# A helical minibinder against a DUF3151 protein

A tyrosine, flanked by two glycines in a loop, was the landmark of this site. It belonged to the target, a DUF3151 domain-containing protein from Corynebacterium hindlerae.

The target sequence: MQLTPPPVHVPAFNSTDPYQCPGNPEAWALMAEQATDPLVKYAFARTGYHRGLDLLRANGWKGYGPVPASHAPNLGVLKAIAQLALAARAIGEDSEYDRCRALLSDCDNSVVGPLLG

The starting design, a 94-residue minibinder: SEEEELRALKRLMRRLVRAAKRAARIRDPEERYRYVRRLRKRYSKDDVVRVLWLLSQLMELDPGSEELAEQYAGVRRLYDDYRAVQVREARAAR

Predicted starting complex, target first:
């Protein structure tokens, strides 16, 4: 019997263009990163976040357990969570920032510094 | 050994299931926060995750068990309480 949850590994996508791969959380994270209007950034980040969590659940994530960045496709999900944290802070939603930071840390603590600063 | 590790994990499960039931009975949010804060000093978030995993595996072996489903839901709420305490303490530190 396995005594710890296995790492979640999401599949790779062929494109970061949201018109081609609207299910790719990284596509939306890139849109959020590039946006200058804080509300537009928040809308894209929220989309990427939900696409990312849907993808995690589809691949065995039960709401907890490791999502390691060492599996390169996972990084797109981790970036999407990070973008929502940054967008939330930019519009003054500090509790949402804290929630997203905690979730990111639970997934892979090693990316919290690099992705959030 | 693997068998000893499983027995230790089952003991942890019983303790955390009990703790989750106690946390759920605390109606005052500040009292619950203090209780969960004390639990975090004794049981790590990783301990809670390991128990959630064990409960999920036991539920696969006995999918009709209402008792296991209730225990899982209780410990899942405790996991959420741990995260809420973590968030609250991070905000207070700023």
């Amino acid at each position: 019997m396995q005594l710890t949850p296995p790492p979640v590994h999401v599949p790779a996508f062929n494109s970061t263009d949201p018109y081609q791969c609207p299910g790719n959380p990284e596509a939306w994270a890139l849109m959020a990163e590039q946006a200058t209007d804080p509300l537009v950034k928040y809308a894209f980040a929220r989309t990427g976040y939900h696409r990312g969590l849907d993808l995690l659940r589809a691949n065995g994530w039960k709401g907890y357990g490791p999502v390691p960045a060492s599996h390169a496709p996972n990084l797109g999900v981790l970036k999407a969570i990070a973008q929502l944290a940054l967008a939330a802070r930019a519009i003054g939603e500090d509790s949402e920032y804290d929630r997203c930071r905690a979730l990111l840390s639970d997934c892979d603590n090693s990316v919290v510094g690099p992705l959030l600063g | 050994s693997e068998e000893e590790e499983l027995r230790a994990l089952k003991r942890l499960m019983r303790r955390l299931v009990r703790a989750a039931k106690r946390a759920a009975r605390i109606r005052d949010p500040e009292e619950r926060y203090r209780y969960v804060r004390r639990l975090r000093k004794r049981y790590s978030k990783d301990d809670v995750v390991r128990v959630l995993w064990l409960l999920s595996q036991l539920m696969e072996l006995d999918p009709g068990s209402e008792e296991l489903a209730e225990q899982y839901a209780g410990v899942r709420r405790l996991y959420d309480d741990y995260r809420a305490v973590q968030v609250r303490e991070a905000r207070a530190a700023r």

Every structure and outcome here was estimated by computation, and none was measured. In each round, a script mutated the best binder so far, which we'll call the reference.

## The target's N-terminal stretch and tyrosine loop

Round 1 combined R50F and S56N. Binder Arg50 had grazed target Leu3 and Thr4, while Ser56 lay against target Lys62. Predicted recognition of the target was far poorer than in the reference. No reliable pose emerged, and these modest contacts did not explain why.

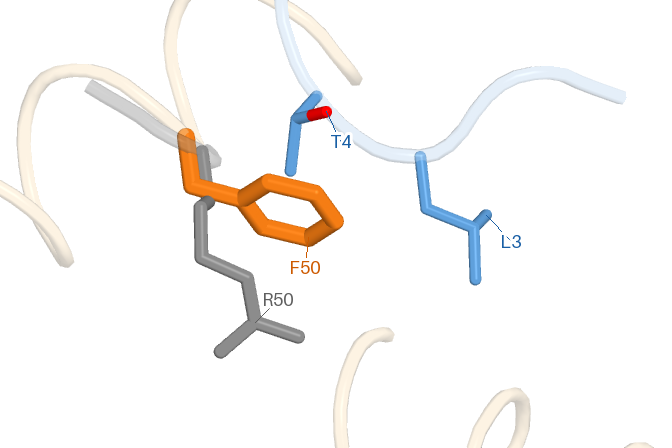
R50F overlaid on the earlier pose near target Leu3 and Thr4, with the old side chain gray, the new one orange and target residues blue. These views use one predicted model apiece and draw its polar contacts as dashes; some don't hold up in repeat predictions, and the text doesn't count them.

Round 2 brought W53S and V87M. Binder Trp53 had hydrogen-bonded to the target backbone at Gln2 and Thr4 and covered Leu3 through Pro6 and Lys62; Val87 touched target Asp98. Against the reference, the prediction was far worse, with no dependable pose. Serine probably left much of the indole's space empty, though V87M may have contributed.

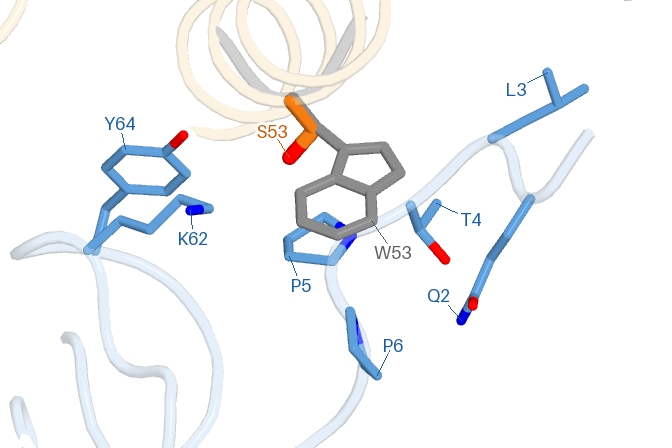
W53S overlaid on the earlier pose, with target Gln2 through Pro6, Lys62 and Tyr64.

Round 3 tried S56T, Q57F and Q86E, at binder positions touching target Lys62, Met1 and, faintly, Ala102. Together they sharply weakened predicted affinity. The binding position became uncertain, and no single cause stood out.

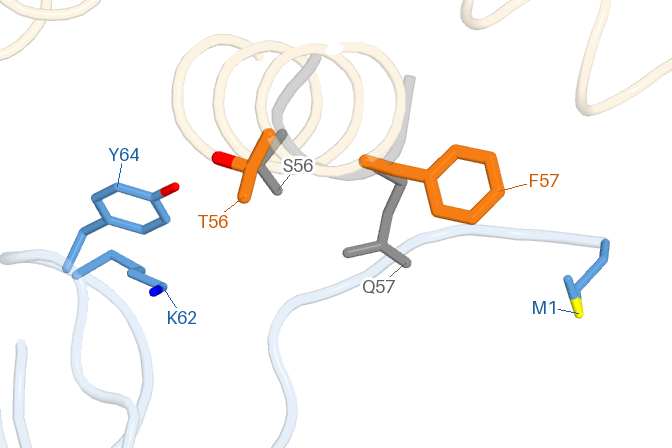
Q57F and S56T beside target Met1, Lys62 and Tyr64.

## Across to the target's acidic helix

Round 4 paired L54K with V87E. Binder Leu54 had brushed target Met1, and Val87 rested on target Asp98. This variant's modelled binding was much weaker than the reference's, without a credible pose. A glutamate beside that aspartate may have been repelled.

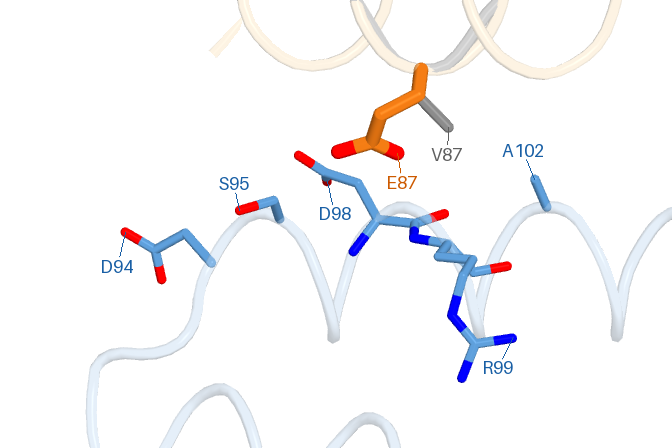
V87E overlaid on the earlier pose, near target Asp98, Arg99 and Ala102.

Round 5 made R50Y, R83K and R91I. Binder Arg83 had packed on target Leu103 and formed a salt bridge with Asp106. Arg50 skimmed target Leu3 and Thr4, and Arg91 skimmed Ser95 and Asp98. The bottom line was much poorer predicted binding and no settled pose. Lysine kept the charge but perhaps lacked arginine's reach, one possibility among several.

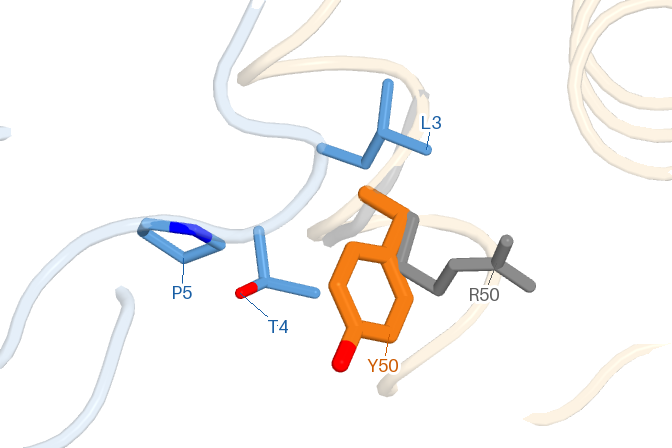
R50Y overlaid on the earlier pose, beside target Leu3, Thr4 and Pro5.

## The binder's tryptophan and its surroundings

Round 6 introduced E5A, W53H and R76W. Besides Trp53's broad footprint, this involved binder Glu5, just reaching target Leu3, and Arg76, hydrogen-bonded to the backbone of target Lys62. Predicted recognition fell far below the reference's, leaving no trustworthy pose. Histidine's smaller ring plausibly covered too little, and tryptophan may have fitted poorly at 76.

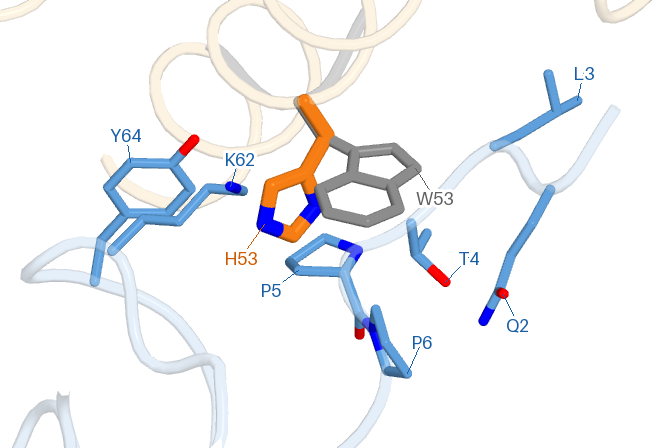
W53H overlaid on the earlier pose, with target Gln2 through Pro6, Lys62 and Tyr64.

Round 7 used W53M and Q86M, replacing that same indole and the glutamine near target Ala102. The computed comparison came out far worse. The binder shifted, putting its Met53 on target Ala69, Ser110, Val111 and Pro114, and its Met86 on target Glu33 and Gln34. The move suggested that the indole had helped set the original pose.

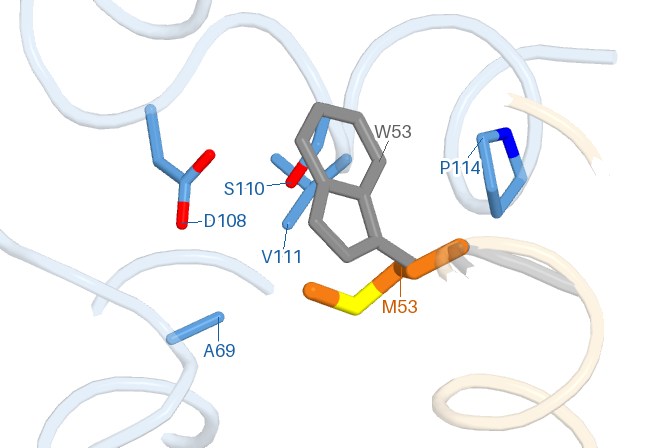
W53M, with the old binder overlaid on the new pose near target Ala69, Ser110, Val111 and Pro114.

## Around target Lys62, Tyr64 and the aspartates

Round 8 combined R50K, Y72R and R83E. Binder Arg50 had lain near target Leu3 and Thr4, Tyr72 hydrogen-bonded to target Tyr64, and Arg83 paired with target Asp106. Expected affinity dropped steeply, and no convincing pose remained. Reversing the charge opposite Asp106 was a likely contributor.

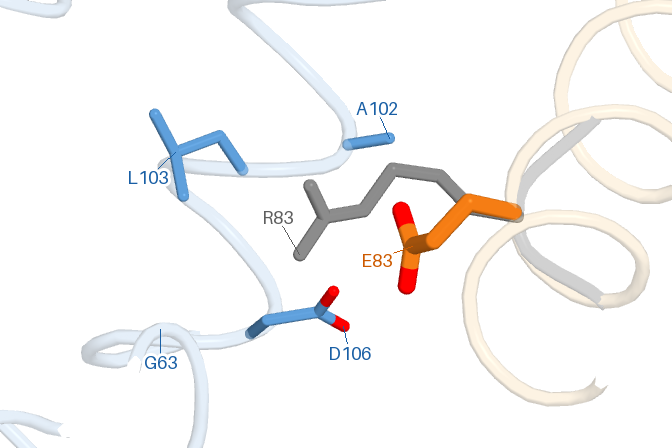
R83E overlaid on the earlier pose, near target Ala102, Leu103 and Asp106.

Round 9 tried S56Y and Q86H, where the binder's serine had met target Lys62 and its glutamine grazed Ala102. Modelled binding was stronger than the reference's, so both mutations were carried forward. Binder Tyr56 packed on Lys62 and hydrogen-bonded to it, while His86 still only grazed Ala102. Binder Glu5, Arg50 and Leu54 settled onto the target's N-terminal stretch, although Trp53 left Leu3. A ring along the lysine's hydrocarbon chain plausibly helped, but was not tested alone.

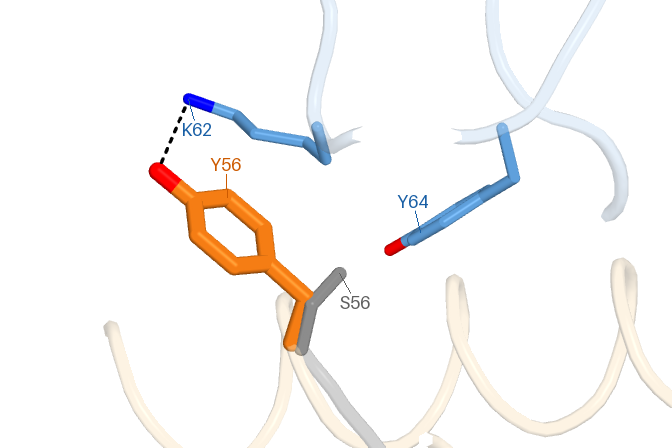
S56Y beside target Lys62 and Tyr64.

Round 10 made Y56W and R94H, changing that new tyrosine and a binder loop arginine paired with target Asp98. The upshot was poorer predicted binding. Binder Trp56 still packed on target Lys62 but made no hydrogen bond, and His94 found no lasting contact. Either loss could have mattered.

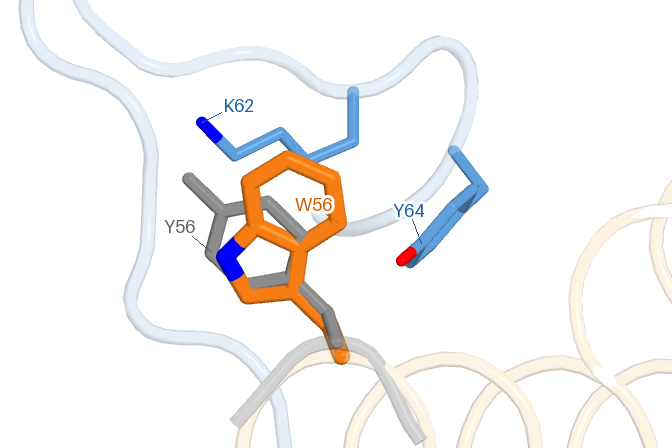
Y56W beside target Lys62 and Tyr64.

Round 11 brought Y79P and R91E. Binder Tyr79 had packed on target Tyr64 and hydrogen-bonded to Asp106; in this reference, Arg91 formed a salt bridge with target Asp98. Recognition was predicted to be far poorer, with no reliable pose. Proline probably disturbed the binder's fourth helix, while glutamate faced a like charge.

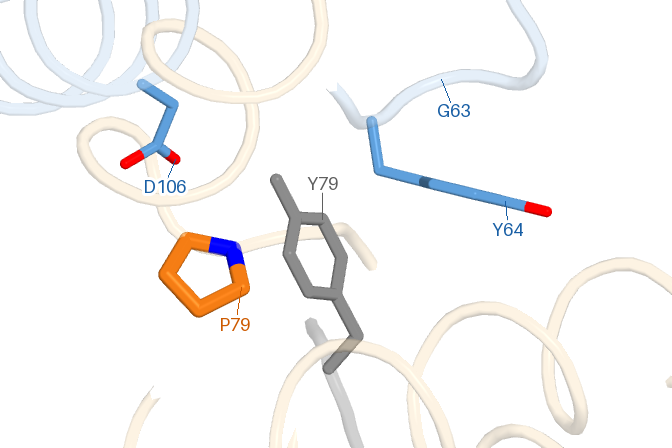
Y79P overlaid on the earlier pose, with target Gly63, Tyr64 and Asp106.

Round 12 paired R91L with R94Q, replacing both binder arginines that bridged to target Asp98. Against the reference, the prediction was worse. Binder Leu91 lay on target Asp94 and Ser95, and Gln94 only brushed target Asp94 and Asp98. This acidic patch apparently preferred a positive partner.

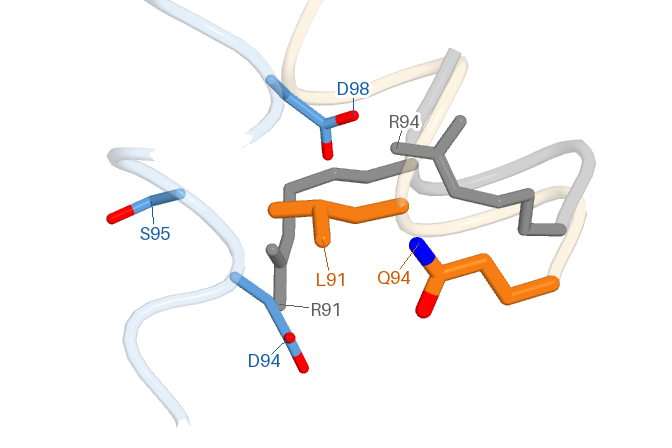
R91L and R94Q near target Asp94, Ser95 and Asp98.

## The binder's third and fourth helices

Round 13 introduced L52V, L61Y and R76E. Binder Leu52 had packed on target Tyr64, Leu61 skimmed Met1, and Arg76 bonded to the Lys62 backbone. The mutations greatly weakened predicted affinity. Binder Val52 kept its contact and Tyr61 packed on Met1, but Glu76 hardly reached Lys62, and Leu9 left target Leu3. Glutamate's inability to donate a hydrogen bond may have mattered.

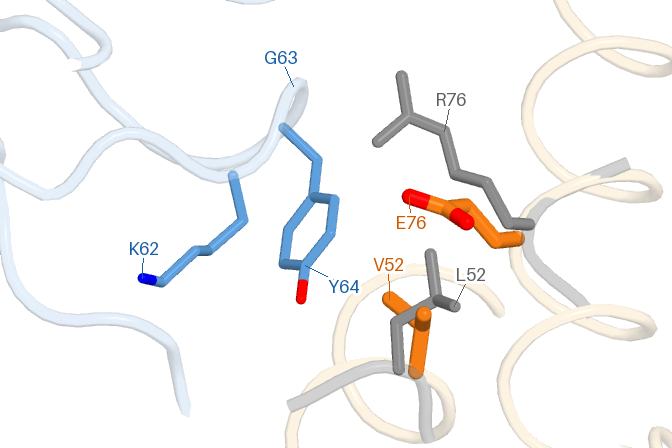
R76E and L52V beside target Lys62, Gly63 and Tyr64.

Round 14 combined V49Y, L61A and R94F. Binder Val49 had touched target Pro5 and Tyr64, Leu61 grazed Met1, and Arg94 paired with Asp98. This variant's computed binding was stronger, and it became the reference. Binder Tyr49 kept the valine's partners and extended to target Gly65 and Pro66, whereas Ala61 and Phe94 made no steady contact. Binder Arg50 moved onto target Pro5 and Arg76 onto Tyr64, while Trp53 lost its bond to Thr4. Aromatic rings pack well on prolines, making Tyr49 the likeliest contributor. The salt bridge from binder position 94 appeared dispensable here.

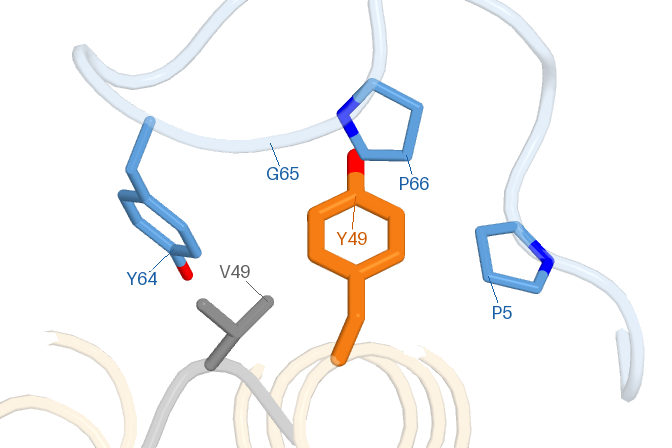
V49Y against target Pro5, Tyr64, Gly65 and Pro66.

Round 15 tried Y49V, R76H and H86K. Binder Tyr49 had spanned target Pro5 and the tyrosine loop, Arg76 rested on Tyr64, and His86 by now hydrogen-bonded to target Ser105 and Asn109. The net result was poorer predicted binding. Binder Val49 no longer reached Gly65 or Pro66, His76 stayed on Tyr64, and Lys86 traded Asn109 for a salt bridge with target Asp106. Binder Trp53 and Tyr56 regained hydrogen bonds, yet these apparently did not make up for the losses.

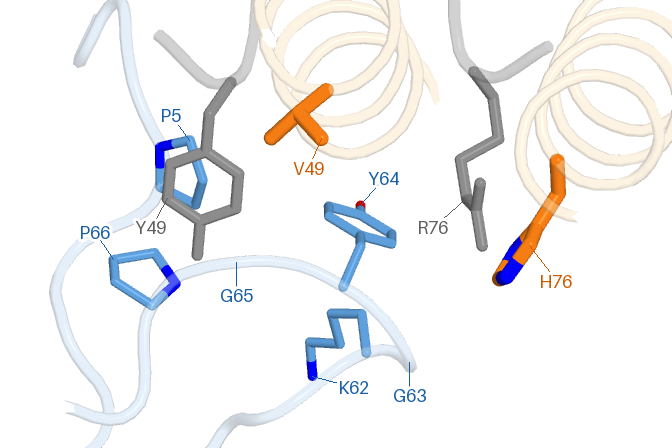
Y49V and R76H, with target Pro5 and Lys62 through Pro66.

Round 16 made L52E, H86L and R91W. Binder Leu52 had packed on target Tyr64, His86 bonded to Ser105 and Asn109, and Arg91 paired with Asp98. Predicted recognition was far poorer than in the reference, and no dependable pose emerged. Burying a carboxylate while removing polar partners was probably costly.

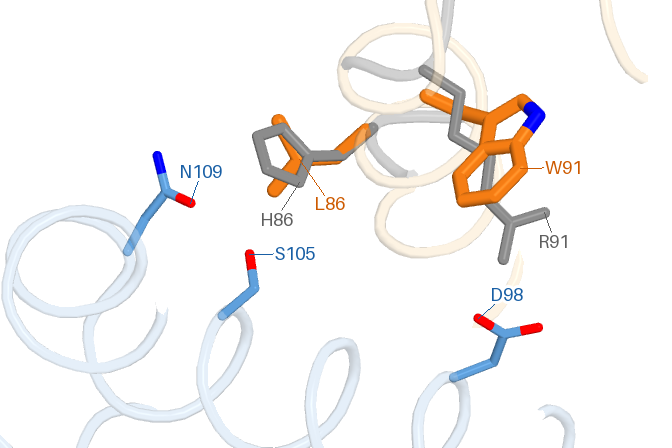
H86L and R91W overlaid on the earlier pose, near target Asp98, Ser105 and Asn109.

## What this target wanted

The overall best came from round 14 and carried V49Y, S56Y, L61A, Q86H and R94F. Its interface was confidently modelled, and its predicted binding was far better than the starting design's.

The final sequence: SEEEELRALKRLMRRLVRAAKRAARIRDPEERYRYVRRLRKRYSKDDVYRVLWLLYQLMEADPGSEELAEQYAGVRRLYDDYRAVHVREARAAF

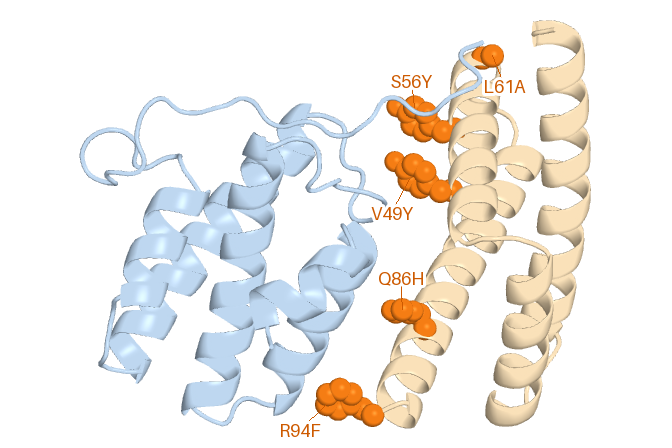
The final complex, with the target pale blue, the binder pale orange and side chains that differ from the start as orange spheres.

Mutations always came in groups, so each residue's role remained an inference. The predictions favored large aromatics on the binder's third helix: Trp53 over the target's N-terminal stretch, Tyr49 across Pro5 and the tyrosine loop, and Tyr56 along Lys62. Binder Leu52, Tyr72, Arg76 and Tyr79 surrounded target Tyr64 with packing and hydrogen bonding.

Toward the target's acidic helix, they favored positive and polar binder side chains: Lys45 and Arg83 for Asp106, Arg91 for Asp98, and His86 for Ser105 and Asn109.

They disfavored variants that shrank binder Trp53, replaced Arg50 or Arg91, put proline at 79, or placed glutamate near the target's aspartates or tyrosine loop.